Scientist: The target is a bacterial Cupin type-2 domain-containing protein.

Target sequence: MEVVRLWEEEGVTVPEPYHRHIKIVLAPDKRNVAEITFSHVAIYPHGKTDYHSHDRPELIIVTAGRGKSICDGREIQVEPDMALWAKAGEKHQMINECDEMMKLLTVFTPAYRAEDLLGGILEAARKDS

Starting binder: QELTEEEQEELDQIMLKNMLAQWRINQKLMKKARKIGGAKGKAIAEALREQEEASVKAYLSSR

Predicted structure:
Amino acid sequence: MEVVRLWEEEGVTVPEPYHRHIKIVLAPDKRNVAEITFSHVAIYPHGKTDYHSHDRPELIIVTAGRGKSICDGREIQVEPDMALWAKAGEKHQMINECDEMMKLLTVFTPAYRAEDLLGGILEAARKDS
Amino acid sequence: QELTEEEQEELDQIMLKNMLAQWRINQKLMKKARKIGGAKGKAIAEALREQEEASVKAYLSSR
């Protein structure tokens, strides 16, 4: 059994315009988990992700904060205990509309290597800076 | 002299790969620092964290 205390995990801070802290916790190149890539994402107050898609599905669970998800032009209000399933190729964005951190648990299947996921995230932030 | 679009994309990918290679090394060293523990392990982990932050920042600001 692999046990991780998420509050002890190290992460990377992505600056504006997509200000958030990302912890990639389980992946093939992180704790040798081949089946999924699991991350903890903390979006700063009034922060947002970019509007993006992946070549595989993503499960997104909201654990704290409130705001909206934009998916293919539709707005969905989000709050804790909601789960969102982003299909492969489906563009989506998470927006924190509150004065607190919005916290997400995210799972990809099939797994990305952590370095590939991190690279894509930082590449997008660099391009839009 | 300006780079072509193809040359600029190649440079961007090299810089990304270099940053990710440094990140990968730091992840391995961080795991070792955690096994060491104590004041020594904490000092190593802090230095690694600072190196990682600098490397990521350098990549992001090189545009």

Colleague: All the structures and binding outcomes here are computed, not measured.

Scientist: The first trial is D12F, in the binder's first helix, where the aspartate forms a salt bridge with target R126. Is it a predicted upgrade or downgrade?

Colleague: A downgrade. Phenylalanine rests against R126 but cannot pair with its charge. Binder E9 takes over the bridge, yet binder Y59 and S62 lose their hydrogen bonds to R126, suggesting the aspartate helps position that arginine.

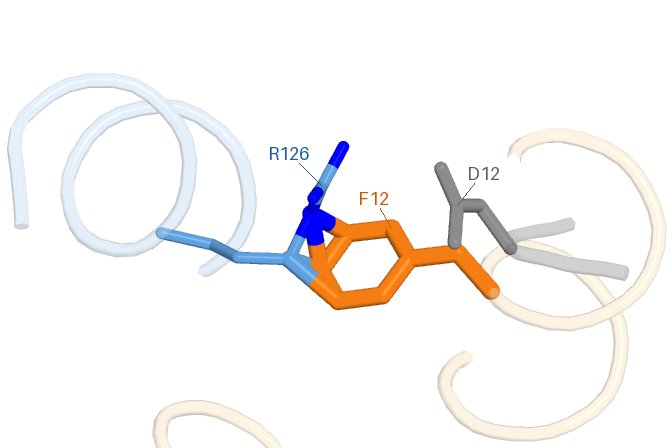
D12F beside target R126, with the old side chain gray, the new one orange and target residues blue. Dashes in these pictures mark polar contacts in a single prediction; the text goes by what most predictions agree on, which may be fewer bonds.

Scientist: In the second helix, Y59 lies against target L122, E123 and R126, and its backbone hydrogen-bonds to R126. Can Y59F be regarded as beneficial?

Colleague: No, it is predicted to be detrimental. The ring keeps its neighbours, but the hydrogen bond disappears. The missing hydroxyl did not make that bond, so a shift in seating may be responsible.

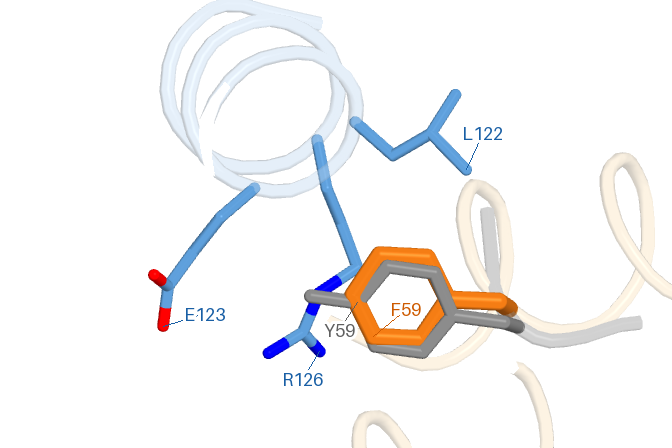
Y59F with target L122, E123 and R126.

Scientist: In the first helix, L20 sits on target L118 and G119, while R34 grazes target E8 and E10. Is binding better with L20Y and R34H?

Colleague: No, it is predicted to be far worse, with no reliable bound arrangement. Tyrosine may crowd the target helix, or histidine may poorly suit the acidic patch; the effects cannot be separated.

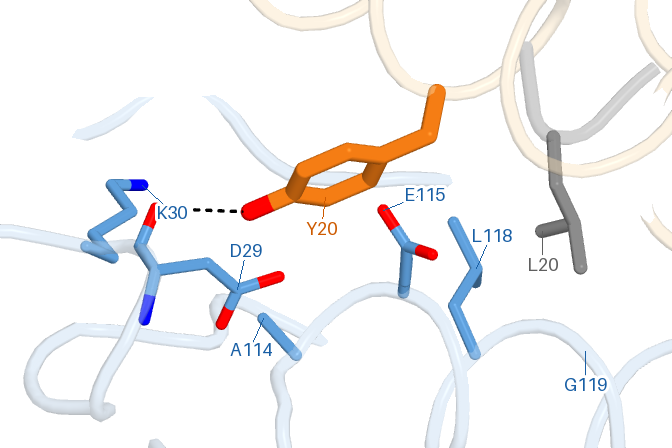
L20Y near target E115, L118 and G119.

Scientist: A43, in the second helix, has no consistent contact with the target. Is A43E an upgrade or a downgrade?

Colleague: Neither; a sideways move in the predictions. Glutamate also stays clear of the target. Binder R63 lets go of target K127, at little apparent cost. The starting design remains the current lead.

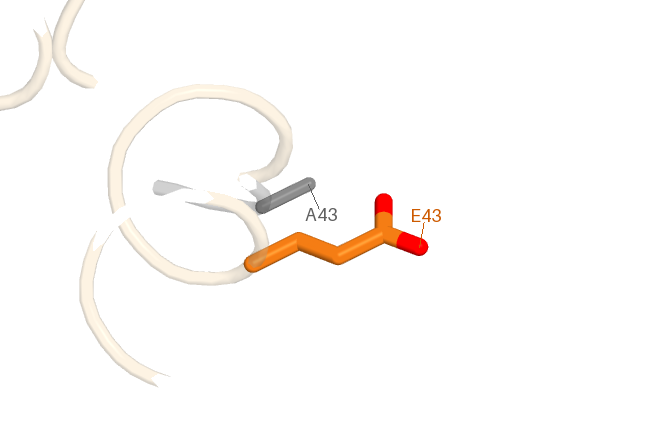
A43E, with no target residue close enough to draw.

Scientist: The binder's terminal R63 leans on target R126 and K127 and hydrogen-bonds to the K127 backbone. Would R63Y be beneficial?

Colleague: No, the prediction is strongly detrimental, and the binder's placement becomes uncertain. Since the K127 contacts seemed dispensable with A43E, accommodating a rigid ring may be the bigger problem.

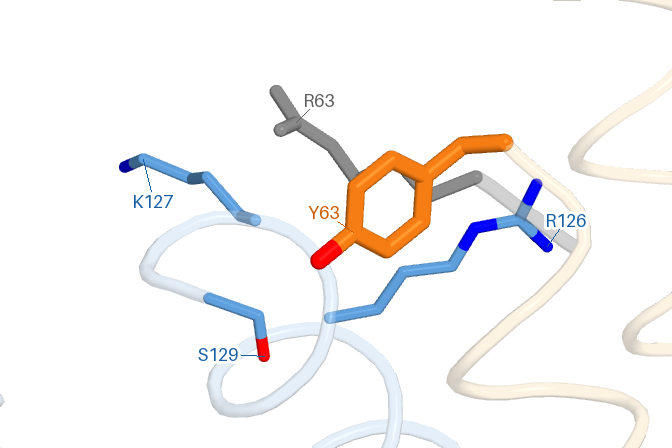
R63Y with target R126, K127 and S129.

Scientist: L16, in the first helix, covers target G119. Does the binder do better with L16Y?

Colleague: No, modelled binding is far worse, with no dependable pose. Glycine lets the two helices approach closely, probably leaving too little room for an aromatic ring.

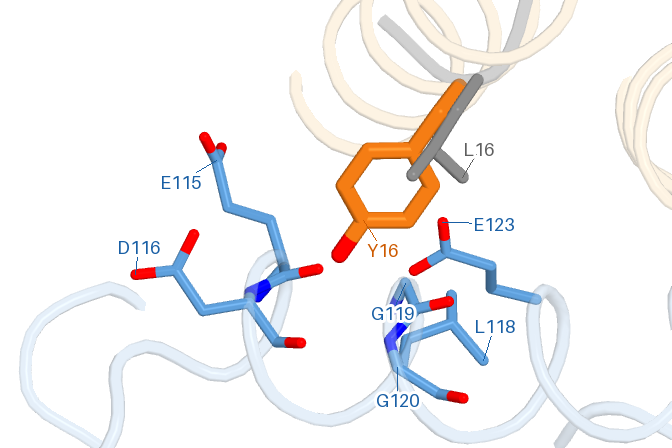
L16Y laid onto the earlier pose, near target G119, G120 and E123.

Scientist: R24, also in the first helix, forms a salt bridge with target E115. Is R24H an upgrade or a downgrade?

Colleague: A predicted downgrade. Histidine makes no lasting target contact, presumably because it is shorter and mostly uncharged. Binder D12 and L16 gain some packing, while binder R63 releases target K127.

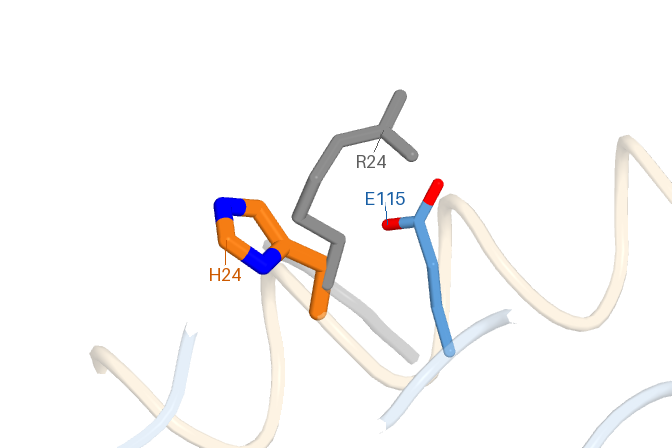
R24H with target E115.

Scientist: Its neighbour W23 nestles against target A114, E115 and L118. Can W23F be considered beneficial?

Colleague: No, it is computed to be highly detrimental, and no convincing complex emerges. The smaller ring probably cannot cover the same largely nonpolar patch.

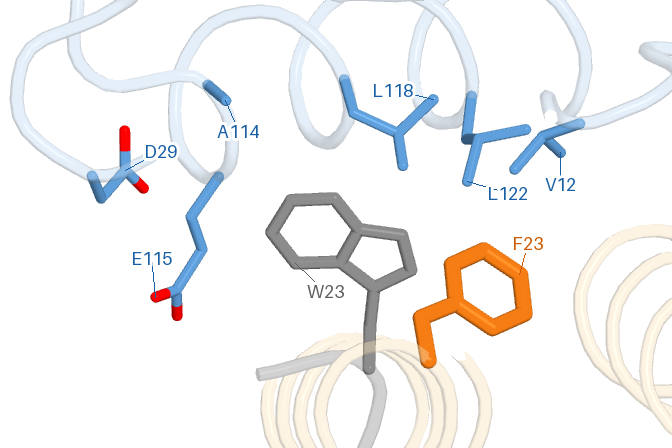
W23F near target A114, E115 and L118.

Scientist: Q27, in the first helix, hydrogen-bonds to target K30, and Y59 lies over target L122, E123 and R126. Is binding better with Q27W and Y59W?

Colleague: No, far worse by prediction, without a trustworthy pose. Losing the polar partner for K30 or overfilling the tyrosine's site could each explain it.

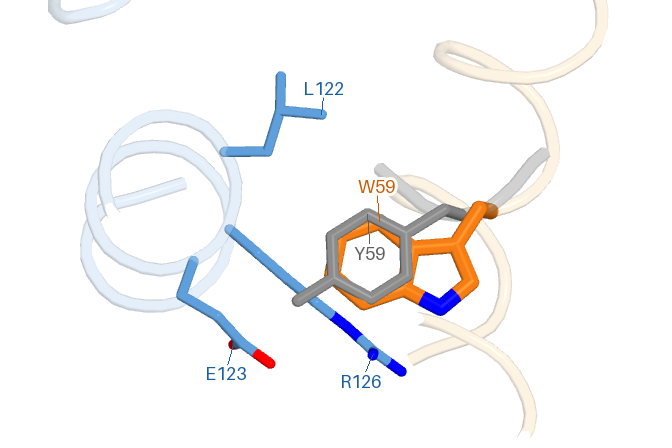
Y59W with target L122, E123 and R126.

Scientist: What about replacing that same tyrosine alone, with Y59M? Upgrade or downgrade?

Colleague: A large predicted downgrade. Methionine touches target L122 and R126 but loses E123 and the backbone hydrogen bond. Contacts around R126 rearrange, and binder V56 leaves L122. A flexible chain seems a poor substitute for tyrosine's flat ring.

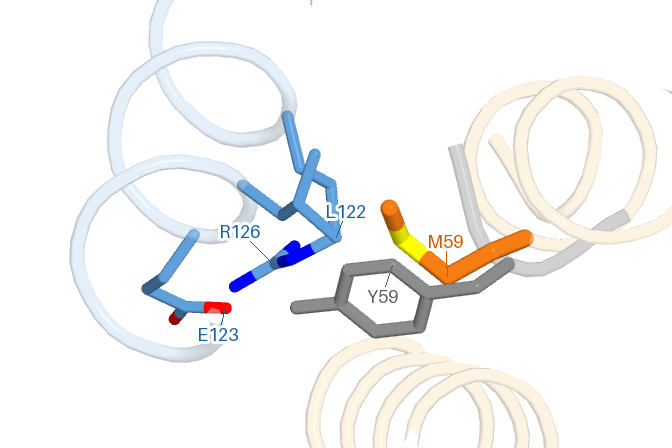
Y59M with target L122, E123 and R126.

Scientist: Back in the first helix, L16 covers target G119 and R34 only brushes target E8 and E10. Are L16K and R34K together beneficial?

Colleague: Yes, they are predicted to be beneficial, and this becomes the current lead. K16 still covers G119 and adds a salt bridge to target E123. K34 lies against E10, pairs with its charge and hydrogen-bonds to the E8 backbone. Slender, positive side chains appear to suit both acidic sites, though neither change can be credited alone.

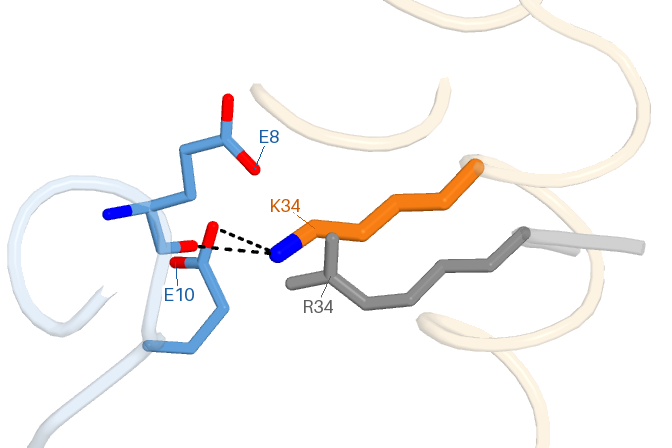
R34K with target E8 and E10.

Scientist: L60, in the second helix, rests on target P15 and R126. Does the current lead bind better with L60R?

Colleague: No, it is expected to bind far worse, and its position is unresolved. A long, positive side chain beside R126 may bring both crowding and repulsion.

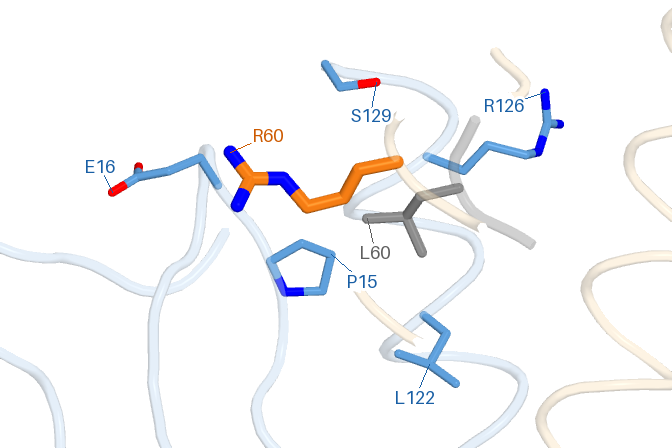
L60R near target P15, E16 and R126.

Scientist: Consider Y59I with L60M, replacing the tyrosine on target L122, E123 and R126 and the leucine on P15 and R126. Upgrade or downgrade?

Colleague: A large downgrade in the predictions, with no settled pose. Losing tyrosine is a plausible cause, given the other changes there, but M60 is not tested alone.

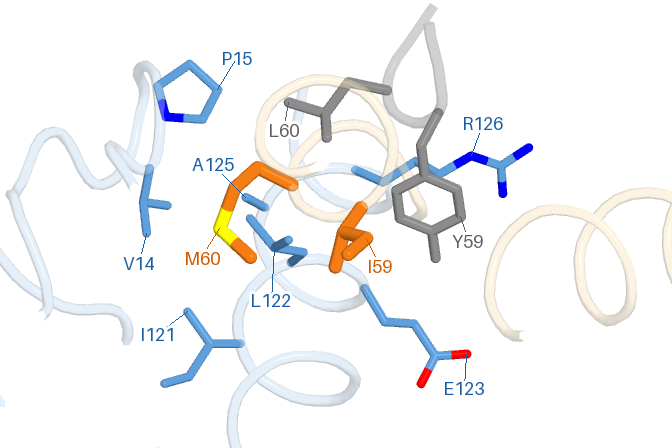
Y59I and L60M laid onto the earlier pose, near target P15, L122, E123 and R126.

Scientist: In the current lead, D12 pairs with target R126, and Q13 just reaches target E123. Can D12E with Q13R be regarded as beneficial?

Colleague: No, the pair is predicted to be very detrimental, leaving no credible pose. The charges look complementary, so the earlier contacts do not explain it. The longer side chains might disturb the local geometry.

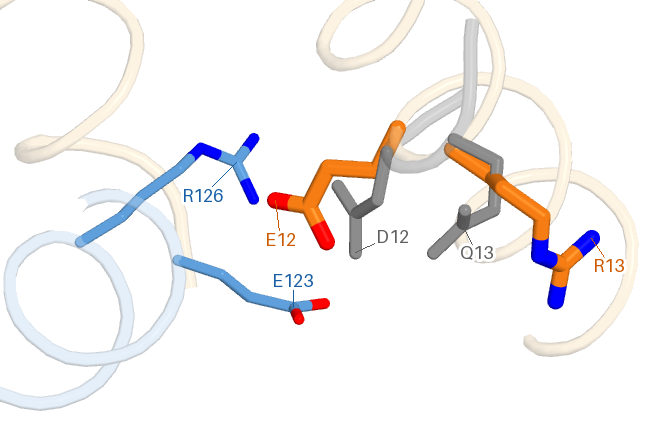
D12E and Q13R laid onto the earlier pose, with target E123 and R126.

Scientist: K34 now holds target E10 and the E8 backbone. Is binding better with K34P?

Colleague: No, computed binding is far worse, and the binder cannot be placed with confidence. Proline removes the charge and probably distorts the first helix too.

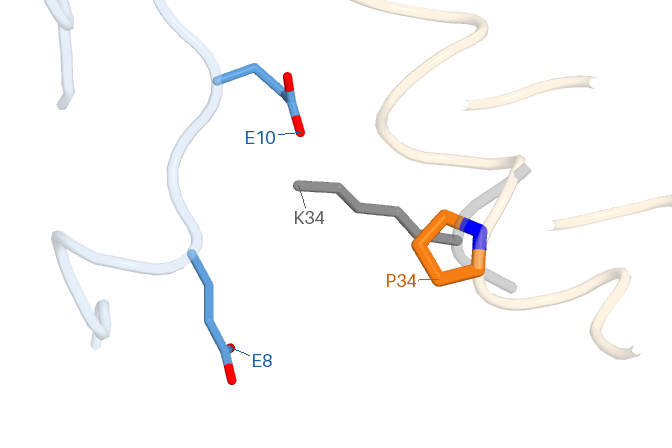
K34P laid onto the earlier pose, with target E8 and E10.

Scientist: E52, in the second helix, lightly touches target V12. Is E52Q an upgrade or a downgrade?

Colleague: A predicted upgrade, carried forward as the current lead. Glutamine touches V12 just as lightly, so contacts do not explain the gain. Removing a negative charge near a nonpolar residue and the target's acidic E10 may help.

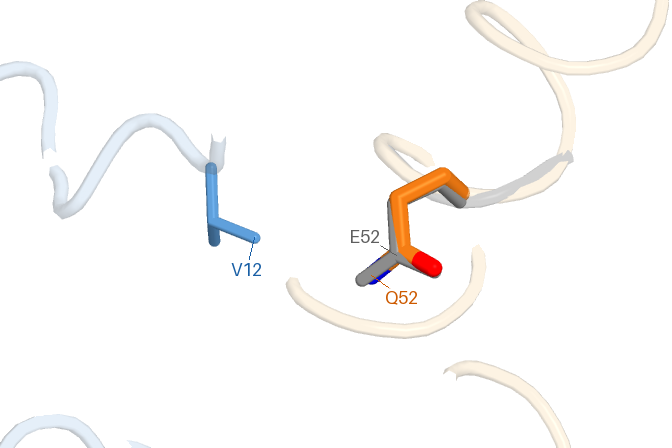
E52Q with target V12.

Scientist: In this lead, L60 contacts target P15, A125 and R126. Would L60H be beneficial?

Colleague: Yes, the predictions find it beneficial, and it is kept. Histidine stays on P15 and A125, gives up R126 and hydrogen-bonds to the backbone of target E16. Binder V56 also gains contact with P15. Unlike arginine, this compact polar ring seems to fit while reaching the target loop.

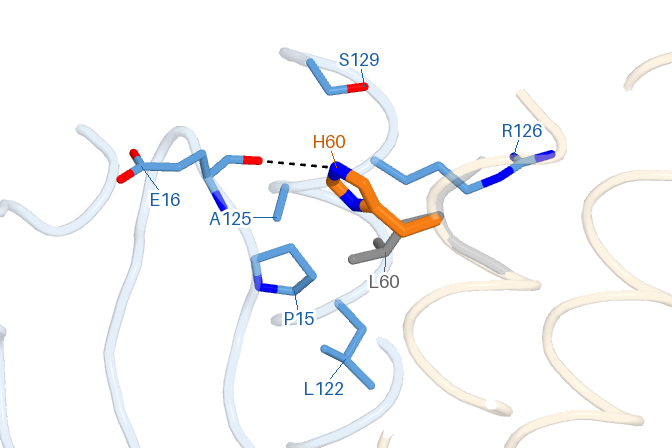
L60H with target P15, E16, A125 and R126.

Scientist: Which design is best overall?

Colleague: The one carrying L16K, R34K, E52Q and L60H. It is predicted to bind far better than the start, with a confidently modelled interface.

Final binder: QELTEEEQEELDQIMKKNMLAQWRINQKLMKKAKKIGGAKGKAIAEALREQQEASVKAYHSSR

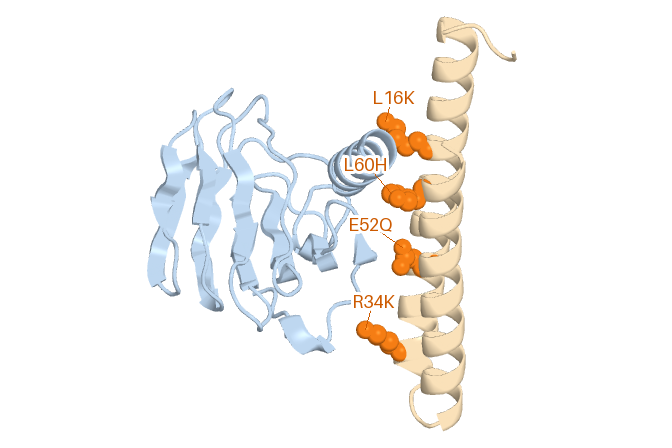
The final complex, with the target pale blue, the binder pale orange and changed side chains as orange spheres.

Scientist: So what does this target want from a binder?

Colleague: The predictions favor a nonpolar centre ringed by matched charges. Binder M19, L20, W23, V56 and Y59 cover the target helix around L118 and L122, with tryptophan preferred at 23 and tyrosine at 59. Around them, binder D12 pairs with target R126, K16 with target E123, R24 with target E115, and K34 and R49 with target E10. Neutral glutamine is favored at binder position 52, and histidine at 60 for reaching the target's E16 backbone.

They disfavor aromatic rings at binder positions 12, 16 and 63, a smaller ring at 23, histidine at 24, proline at 34, arginine at 60, and every replacement tried for Y59.